Interviewer: The target is an FlgN family protein from unclassified Candidatus Arthromitus: MNKEINGIILNQIKLFDTLQKHLEEQKEFIKNNKLFELDGVSVKINNVCKSVADEEVKLRKLLNKECIKDFVMRNKDDKELYESYILLVSLVEKLSLIKEDNKFLIKKSLSFTNKLLSSINKNTNQSNVYTRKLNY

The starting minibinder is: MEPEDIREFIRELMLMFPVTKLVIKVLIGAQILENGDKEEKAAARERLRELKEEAEELEKELD

Here is the predicted structure of the unmutated complex.
Amino acid sequence: MNKEINGIILNQIKLFDTLQKHLEEQKEFIKNNKLFELDGVSVKINNVCKSVADEEVKLRKLLNKECIKDFVMRNKDDKELYESYILLVSLVEKLSLIKEDNKFLIKKSLSFTNKLLSSINKNTNQSNVYTRKLNY
Amino acid sequence: MEPEDIREFIRELMLMFPVTKLVIKVLIGAQILENGDKEEKAAARERLRELKEEAEELEKELD
Repeated sequence: MNKEINGIILNQIKLFDTLQKHLEEQKEFIKNNKLFELDGVSVKINNVCKSVADEEVKLRKLLNKECIKDFVMRNKDDKELYESYILLVSLVEKLSLIKEDNKFLIKKSLSFTNKLLSSINKNTNQSNVYTRKLNY
Repeated sequence: MEPEDIREFIRELMLMFPVTKLVIKVLIGAQILENGDKEEKAAARERLRELKEEAEELEKELD
């Protein structure tokens, strides 16, 4: 059982390494307004998230209601299992920070797009031609 | 770390996905409004009006 659980943890570490690369790319594509590339990496992020969820289902079946933290702590003598778990924890913490950065950027982009959408609707209700159109 | 931490992390990332897709659609539409011909601009305006309600709902959910 320890080998099977450790195998799942190692699979999740591999998935989180891939996810970190995609999240860093997502950040740069948002900042640089690379919309085509952003669309592509967003699909990749979503697909990796689905794979992580599949690994969580496998882990839950093996642990039968025990949380992974409690399982690892009562099996601390298994150093490979313990080290893999600690690495996974540190990756989740690191990726959570990158996720919060990207969420902030996406929220700003969404707020900007909402202002754009409001401006488009208001232009149909205003007939003041004097303003910015005189500079065309 | 609790098992809920990974599940919550994944859930939040998956919630960001439809928001990002909407932002891309609106920004592409805005580029067409700036750079498109008359027919392209008219189609983009109509598409952007359709997206407005969705954008307002997603802004609330991302909080």

Designer: All structures and effects here come from comparing computed predictions, not from measurement.

Interviewer: The first candidate carries F9L, V23I and E56Q. Binder F9 rests against target F16, L19, L95, S96 and K99, V23 meets target S109 and L110, and E56 grazes target N114. Are these mutations deleterious to binding?

Designer: No, they are predicted to be advantageous, and this becomes the working design. L9 keeps only target L95 and K99, I23 adds target I106 and T113, and Q56 stays peripheral. Isoleucine's extra carbon may fill space along the target helix, though the mutations' effects are not separated.

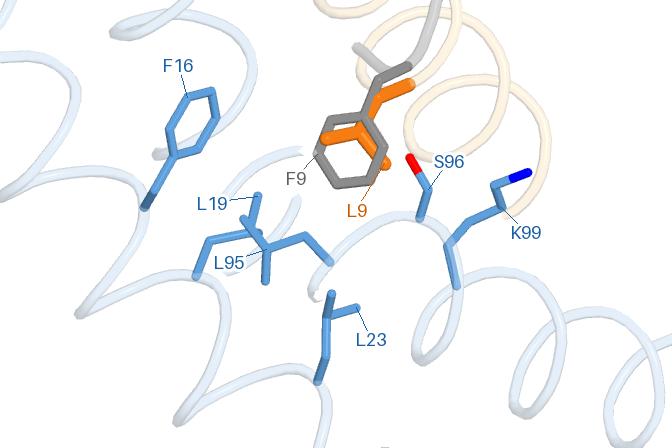
F9L beside target F16, L19, L23, L95, S96 and K99, with the old side chain gray, the new one orange and target residues blue. Here and below, any dashes link polar atoms that lie close in one sampled model; the text goes by what most predictions agree on, which may be fewer bonds.

Interviewer: Binder E12 forms salt bridges with target K99 and K103, close to target E100, while D5 and L58 skim target V92 and L110, respectively. With D5N, E12W and L58M, would the complex be more or less stable?

Designer: About equally stable in the prediction, so the working design stays. W12 lies against both lysines, while N5 and M58 remain marginal. Ring packing and relief from E100's like charge may offset the lost salt bridges.

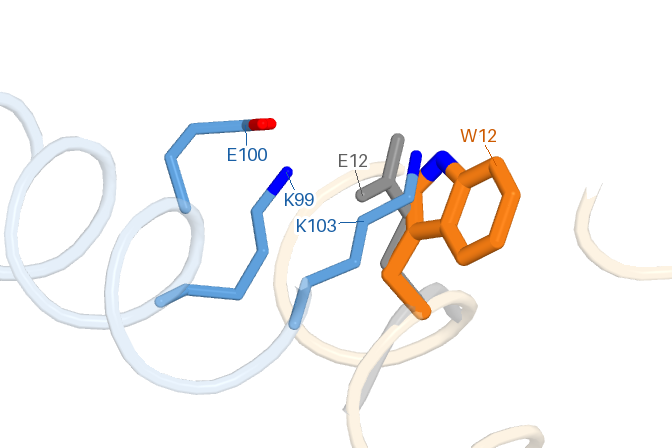
E12W with target K99, E100 and K103.

Interviewer: Binder V19 touches target I106 and L110, and A43 has no lasting contact. Say what V19I and A43L do to the interaction.

Designer: Nothing notable; the modelled interaction holds, and neither is kept. I19 meets the same partners and L43 stays off the target, so the added bulk apparently covers little new surface.

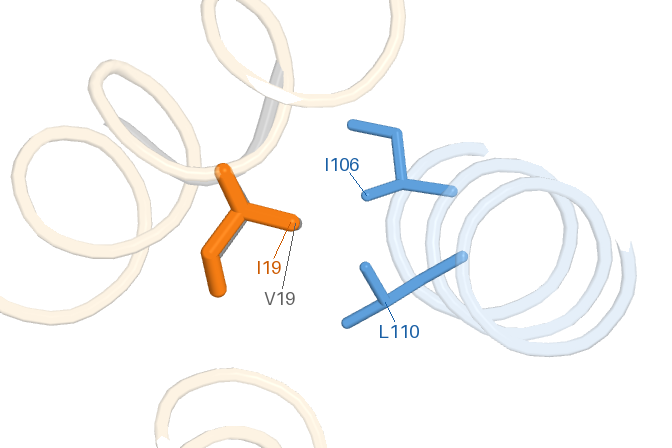
V19I with target I106 and L110.

Interviewer: Binder T20 sits against target L38, and the terminal D63 pairs with target K107. Are T20I and D63E deleterious to binding?

Designer: No, they are predicted to be neutral, and are not adopted. I20 also reaches target S42 and I106, while E63 loses the salt bridge despite keeping the charge. The gain and loss may cancel, or both may be minor.

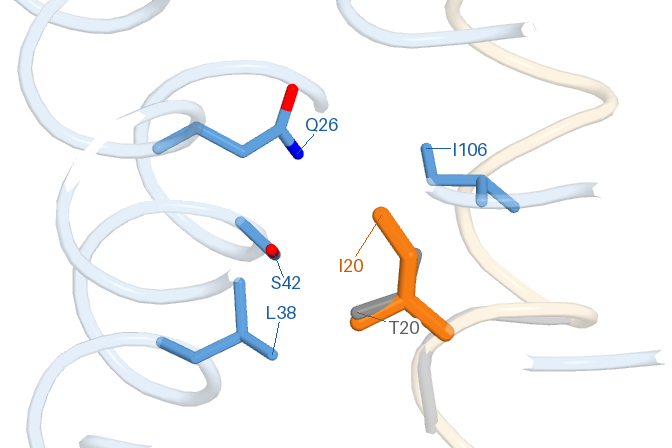
T20I with target Q26, L38, S42 and I106.

Interviewer: Binder L13 nestles among target L19, L23, C49 and K99. F17 covers target S42, V43 and N46, and L62 meets target K103 and K107. Would L13D, F17M and L62Y make the complex more or less stable?

Designer: Far less stable, by prediction, so they are dropped. D13 forms a salt bridge with target K99 but loses both leucines. M17 loses target S42, and Y62 gives up target K103 while making a backbone hydrogen bond with K107. The likeliest cause is the cost of burying a charge in a greasy pocket, though the other mutations may contribute.

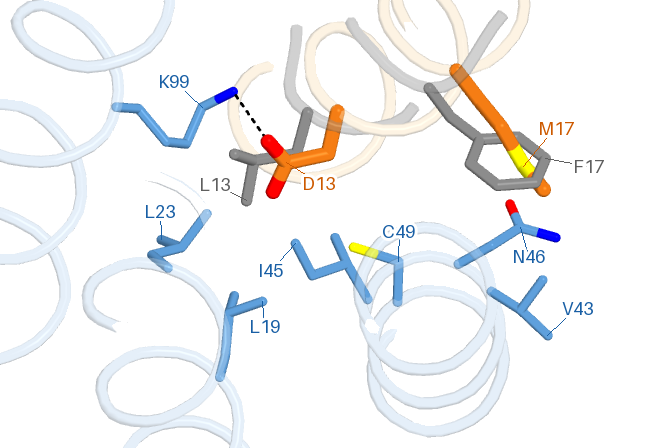
L13D and F17M with target L19, L23, V43, I45, N46, C49 and K99.

Interviewer: Binder E12 bridges to target K99 and K103, and F17 lies across target S42, V43 and N46. What do E12H and F17A do to the interaction?

Designer: They loosen the predicted interaction, and the working design stands. H12 hydrogen-bonds to target K99 but forms no salt bridges, and A17 hardly reaches target S42 and N46. Since an earlier candidate tolerates losing those bridges, I suspect the space alanine leaves empty.

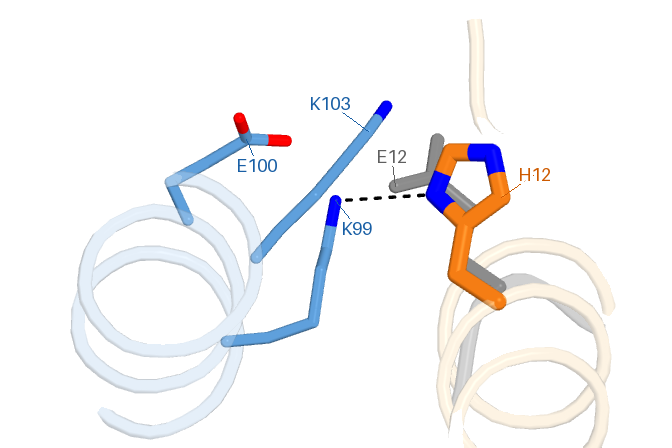
E12H with target K99, E100 and K103.

Interviewer: Binder I24 contacts target L38 and D39, whereas binder E46 has no regular partner. Are I24Y and E46Q deleterious to binding?

Designer: No, the computed effect is neutral, and neither carries forward. Y24 trades target L38 for L35, and Q46 remains unengaged. Nearby, binder T20 also leaves L38, finding target I106 and a hydrogen bond to S42. This patch seems to allow alternative arrangements.

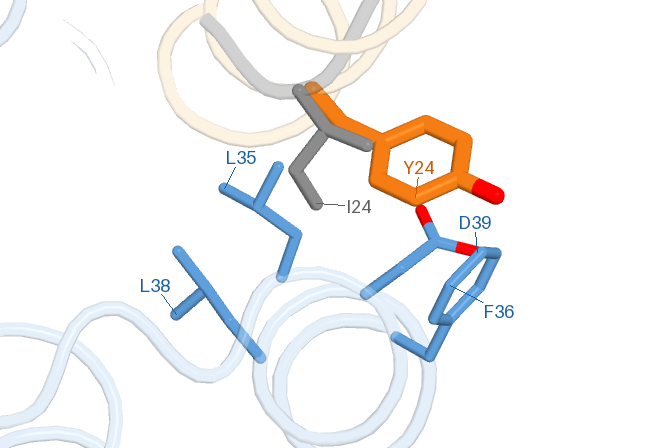
I24Y with target L35, F36, L38 and D39.

Interviewer: Binder L13 fills the pocket at target L19, L23, C49 and K99, and I24 leans on target L38 and D39. If L13F and I24N went in, would the complex be more or less stable?

Designer: About equally stable as modelled, so nothing changes. F13 keeps the leucine's partners, and N24 shifts to target L35, hydrogen-bonding to its backbone. The pocket appears to accept a larger side chain that stays hydrophobic.

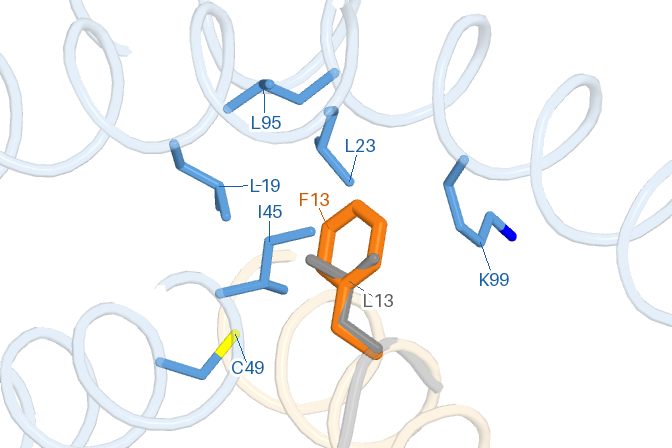
L13F with target L19, L23, I45, C49, L95 and K99.

Interviewer: Binder L9 touches target L95 and K99, I10 meets target C49 and V52, and L62 meets target K103 and K107. Say what L9I, I10P and L62I do.

Designer: The interaction is predicted to hold, and the working design remains. I9 shifts toward target V92 and S96, P10 keeps its neighbors, and I62 trades target K103 for L110 and a backbone hydrogen bond with K107. Proline usually strains a helix, and the contacts don't explain why no penalty appears.

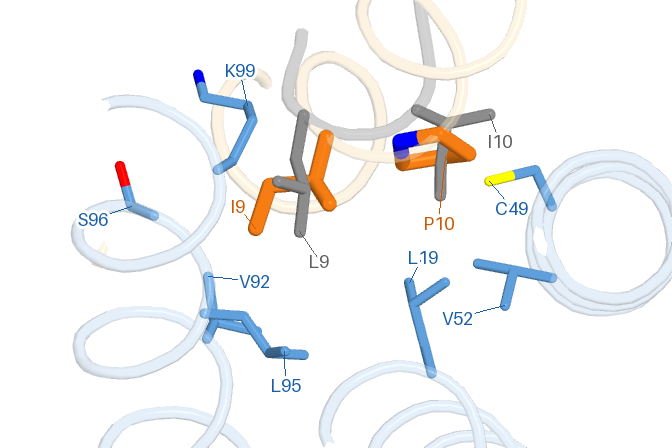
L9I and I10P with target L19, C49, V52, V92, L95, S96 and K99.

Interviewer: Binder L27 lies against target L35, F112 and T113, F17 against target S42, V43 and N46, and L62 against target K103 and K107. Are F17Y, L27N and L62F deleterious to binding?

Designer: No, together they are predicted to be neutral, and the candidate is set aside. Y17 preserves the ring's contacts, N27 retains only target L35, and F62 adds target I106. Packing gained at one site may balance packing lost at another.

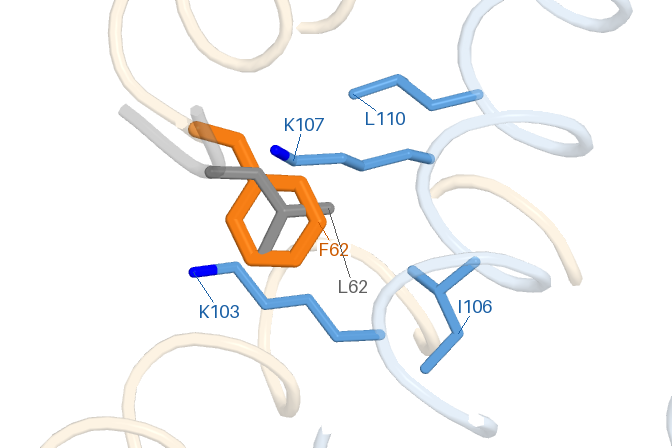
L62F with target K103, I106, K107 and L110.

Interviewer: Binder E61 makes no persistent contact, and L62 rests on target K103 and K107. With E61N and L62F, would the complex be more or less stable?

Designer: More stable in the prediction, making this the working design. N61 stays off the target, while F62 spans target K103, I106, K107 and L110, and binder D63 gains a backbone hydrogen bond with K103. The ring plausibly suits this surface of aliphatic side chains and lysine stems. L27N may mask that benefit in the previous candidate, but a contribution from E61N can't be excluded.

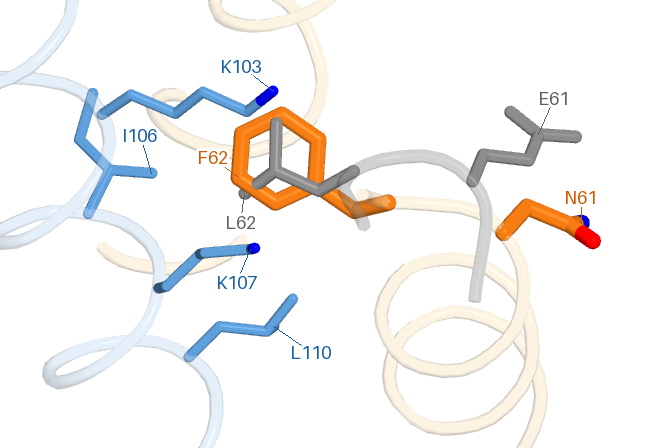
L62F and E61N with target K103, I106, K107 and L110.

Interviewer: Binder V19 meets target I106 and L110. On the second helix, L48 touches target L117 and I120, and A55 makes a backbone hydrogen bond with target N114. What do V19F, L48W and A55F do to the interaction?

Designer: They loosen the modelled interaction greatly and are discarded. F19 loses target I106, although W48 adds target L116 and F55 reaches target L110, N114 and L117. Binder Q56 and E59 lose their hydrogen bonds to N114, and E59 also leaves L110. The combined bulk probably disturbs a close fit, but no single ring can be blamed.

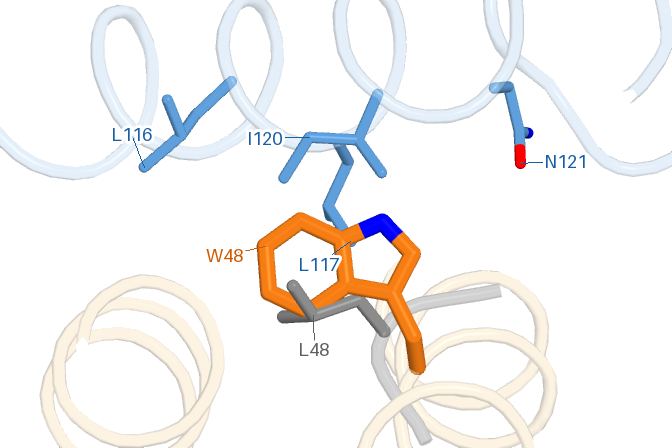
L48W with target L116, L117, I120 and N121.

Interviewer: Binder F17 covers target S42, V43 and N46, and T20 touches target L38. Are F17K and T20I deleterious to binding?

Designer: No, they are computed to be neutral, and are not retained. K17 keeps only target N46, while I20 adds target I106. A ring at 17 thus seems dispensable here: lysine's long stem may supply packing that alanine cannot, or I20 may compensate.

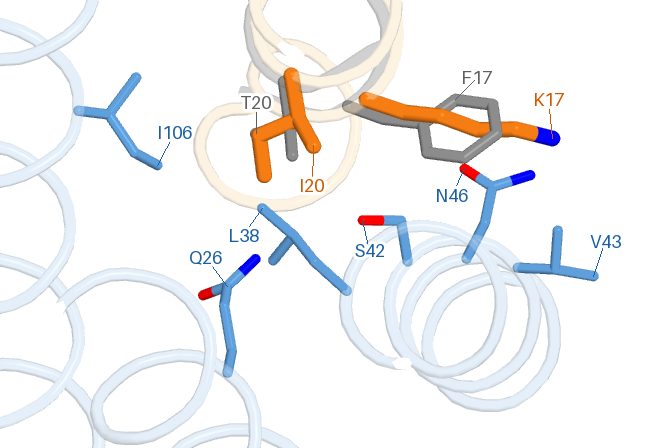
T20I and F17K with target Q26, L38, S42, V43, N46 and I106.

Interviewer: Starting from those same binder residues and contacts, would F17Y and T20V make the complex more or less stable?

Designer: About equally stable, as predicted, leaving the working design unchanged. Y17 holds target S42, V43 and N46, and V20 touches target L38 and I106. Both largely preserve shape, which may matter more here than adding or removing a hydroxyl.

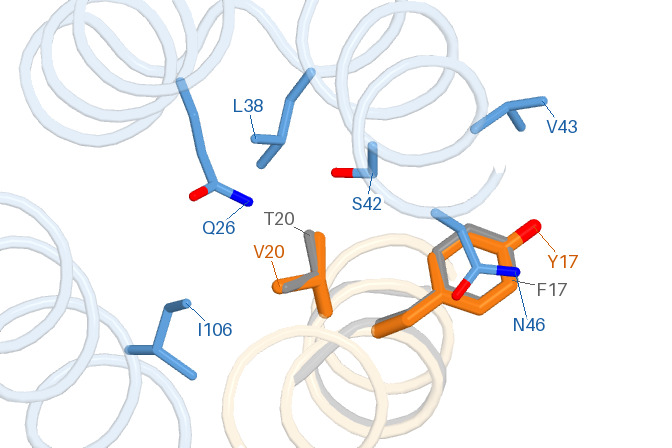
F17Y and T20V with target Q26, L38, S42, V43, N46 and I106.

Interviewer: Binder Q31 only brushes target N33 and L35, and R45 just reaches target T124. Say what Q31L and R45L do to the interaction.

Designer: Nothing notable is predicted, so neither is taken up. L31 still only skims target L35. L45 settles on target I120, but binder L33 loses that contact, suggesting an exchange with no net gain.

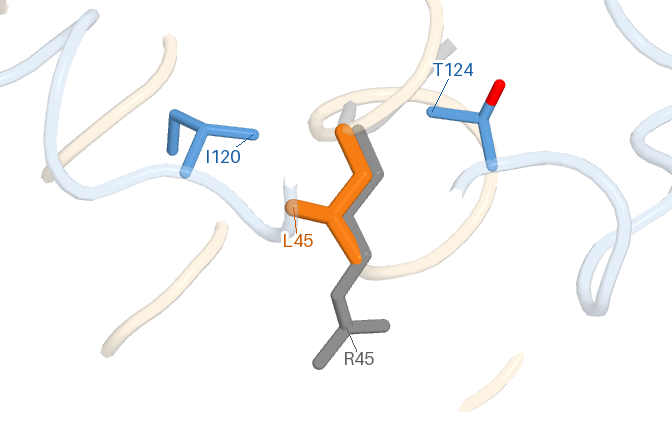
R45L with target I120 and T124.

Interviewer: Binder L9 touches target L95 and K99, M14 meets target C49 and K50, and Q56 has a backbone hydrogen bond with target N114. Are L9F, M14L and Q56E deleterious to binding?

Designer: No, they are predicted to be neutral, and the working design stays. F9 regains target F16, L19 and S96, L14 swaps target K50 for N46, and binder E56 keeps the backbone bond. Restoring positions 9 and 56 without evident cost points to V23I as the source of the first gain, although M14L and the changed background leave doubt.

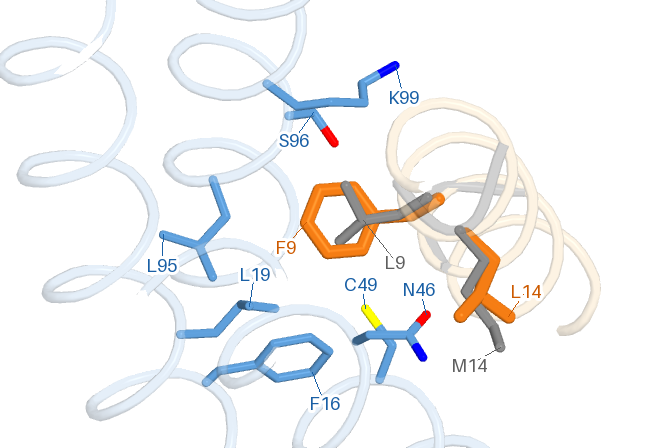
L9F and M14L with target F16, L19, N46, C49, L95, S96 and K99.

Interviewer: Which design comes out best overall?

Designer: The one carrying F9L, V23I, E56Q, E61N and L62F. It is predicted to bind better than the start, with a confidently modelled interface: MEPEDIRELIRELMLMFPVTKLIIKVLIGAQILENGDKEEKAAARERLRELKEEAQELEKNFD

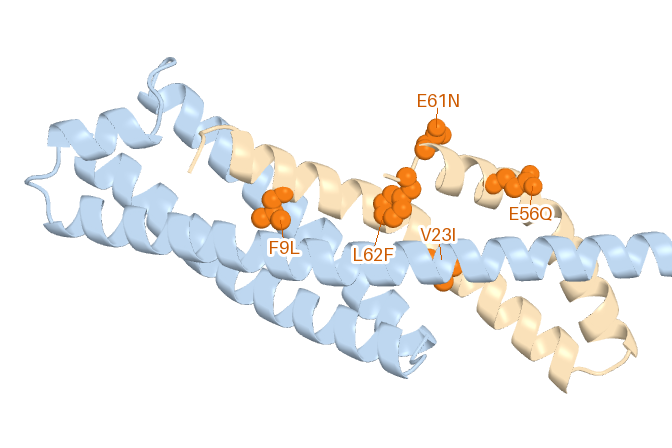
The whole final complex, with the target pale blue, the binder pale orange and side chains that differ from the start as orange spheres.

Interviewer: What does this target want from a binder?

Designer: The predictions favor a long, mostly hydrophobic face on the binder's first helix, running through positions 6, 9, 10, 13, 17, 19, 23 and 27. Position 13 suits leucine or phenylalanine against target L19 and L23, and 17 suits a ring or long side chain reaching target N46. Isoleucine at 23 and phenylalanine at 62, both on target I106 and L110, are the likeliest sources of improvement, though neither is tested alone.

Around that face, binder L48 covers target L117 and I120, E59 hydrogen-bonds to target N114, and K21 pairs with target D39. Binder positions 9, 20 and 24 accept varied side chains, and the salt bridges from E12 appear replaceable by packing.

The predictions disfavor combinations that put aspartate at 13, shrink 17 to alanine, or crowd aromatic rings into 19, 48 and 55 together. They favor added hydrophobic bulk only where it appears to fit without displacing the hydrogen bonds around it.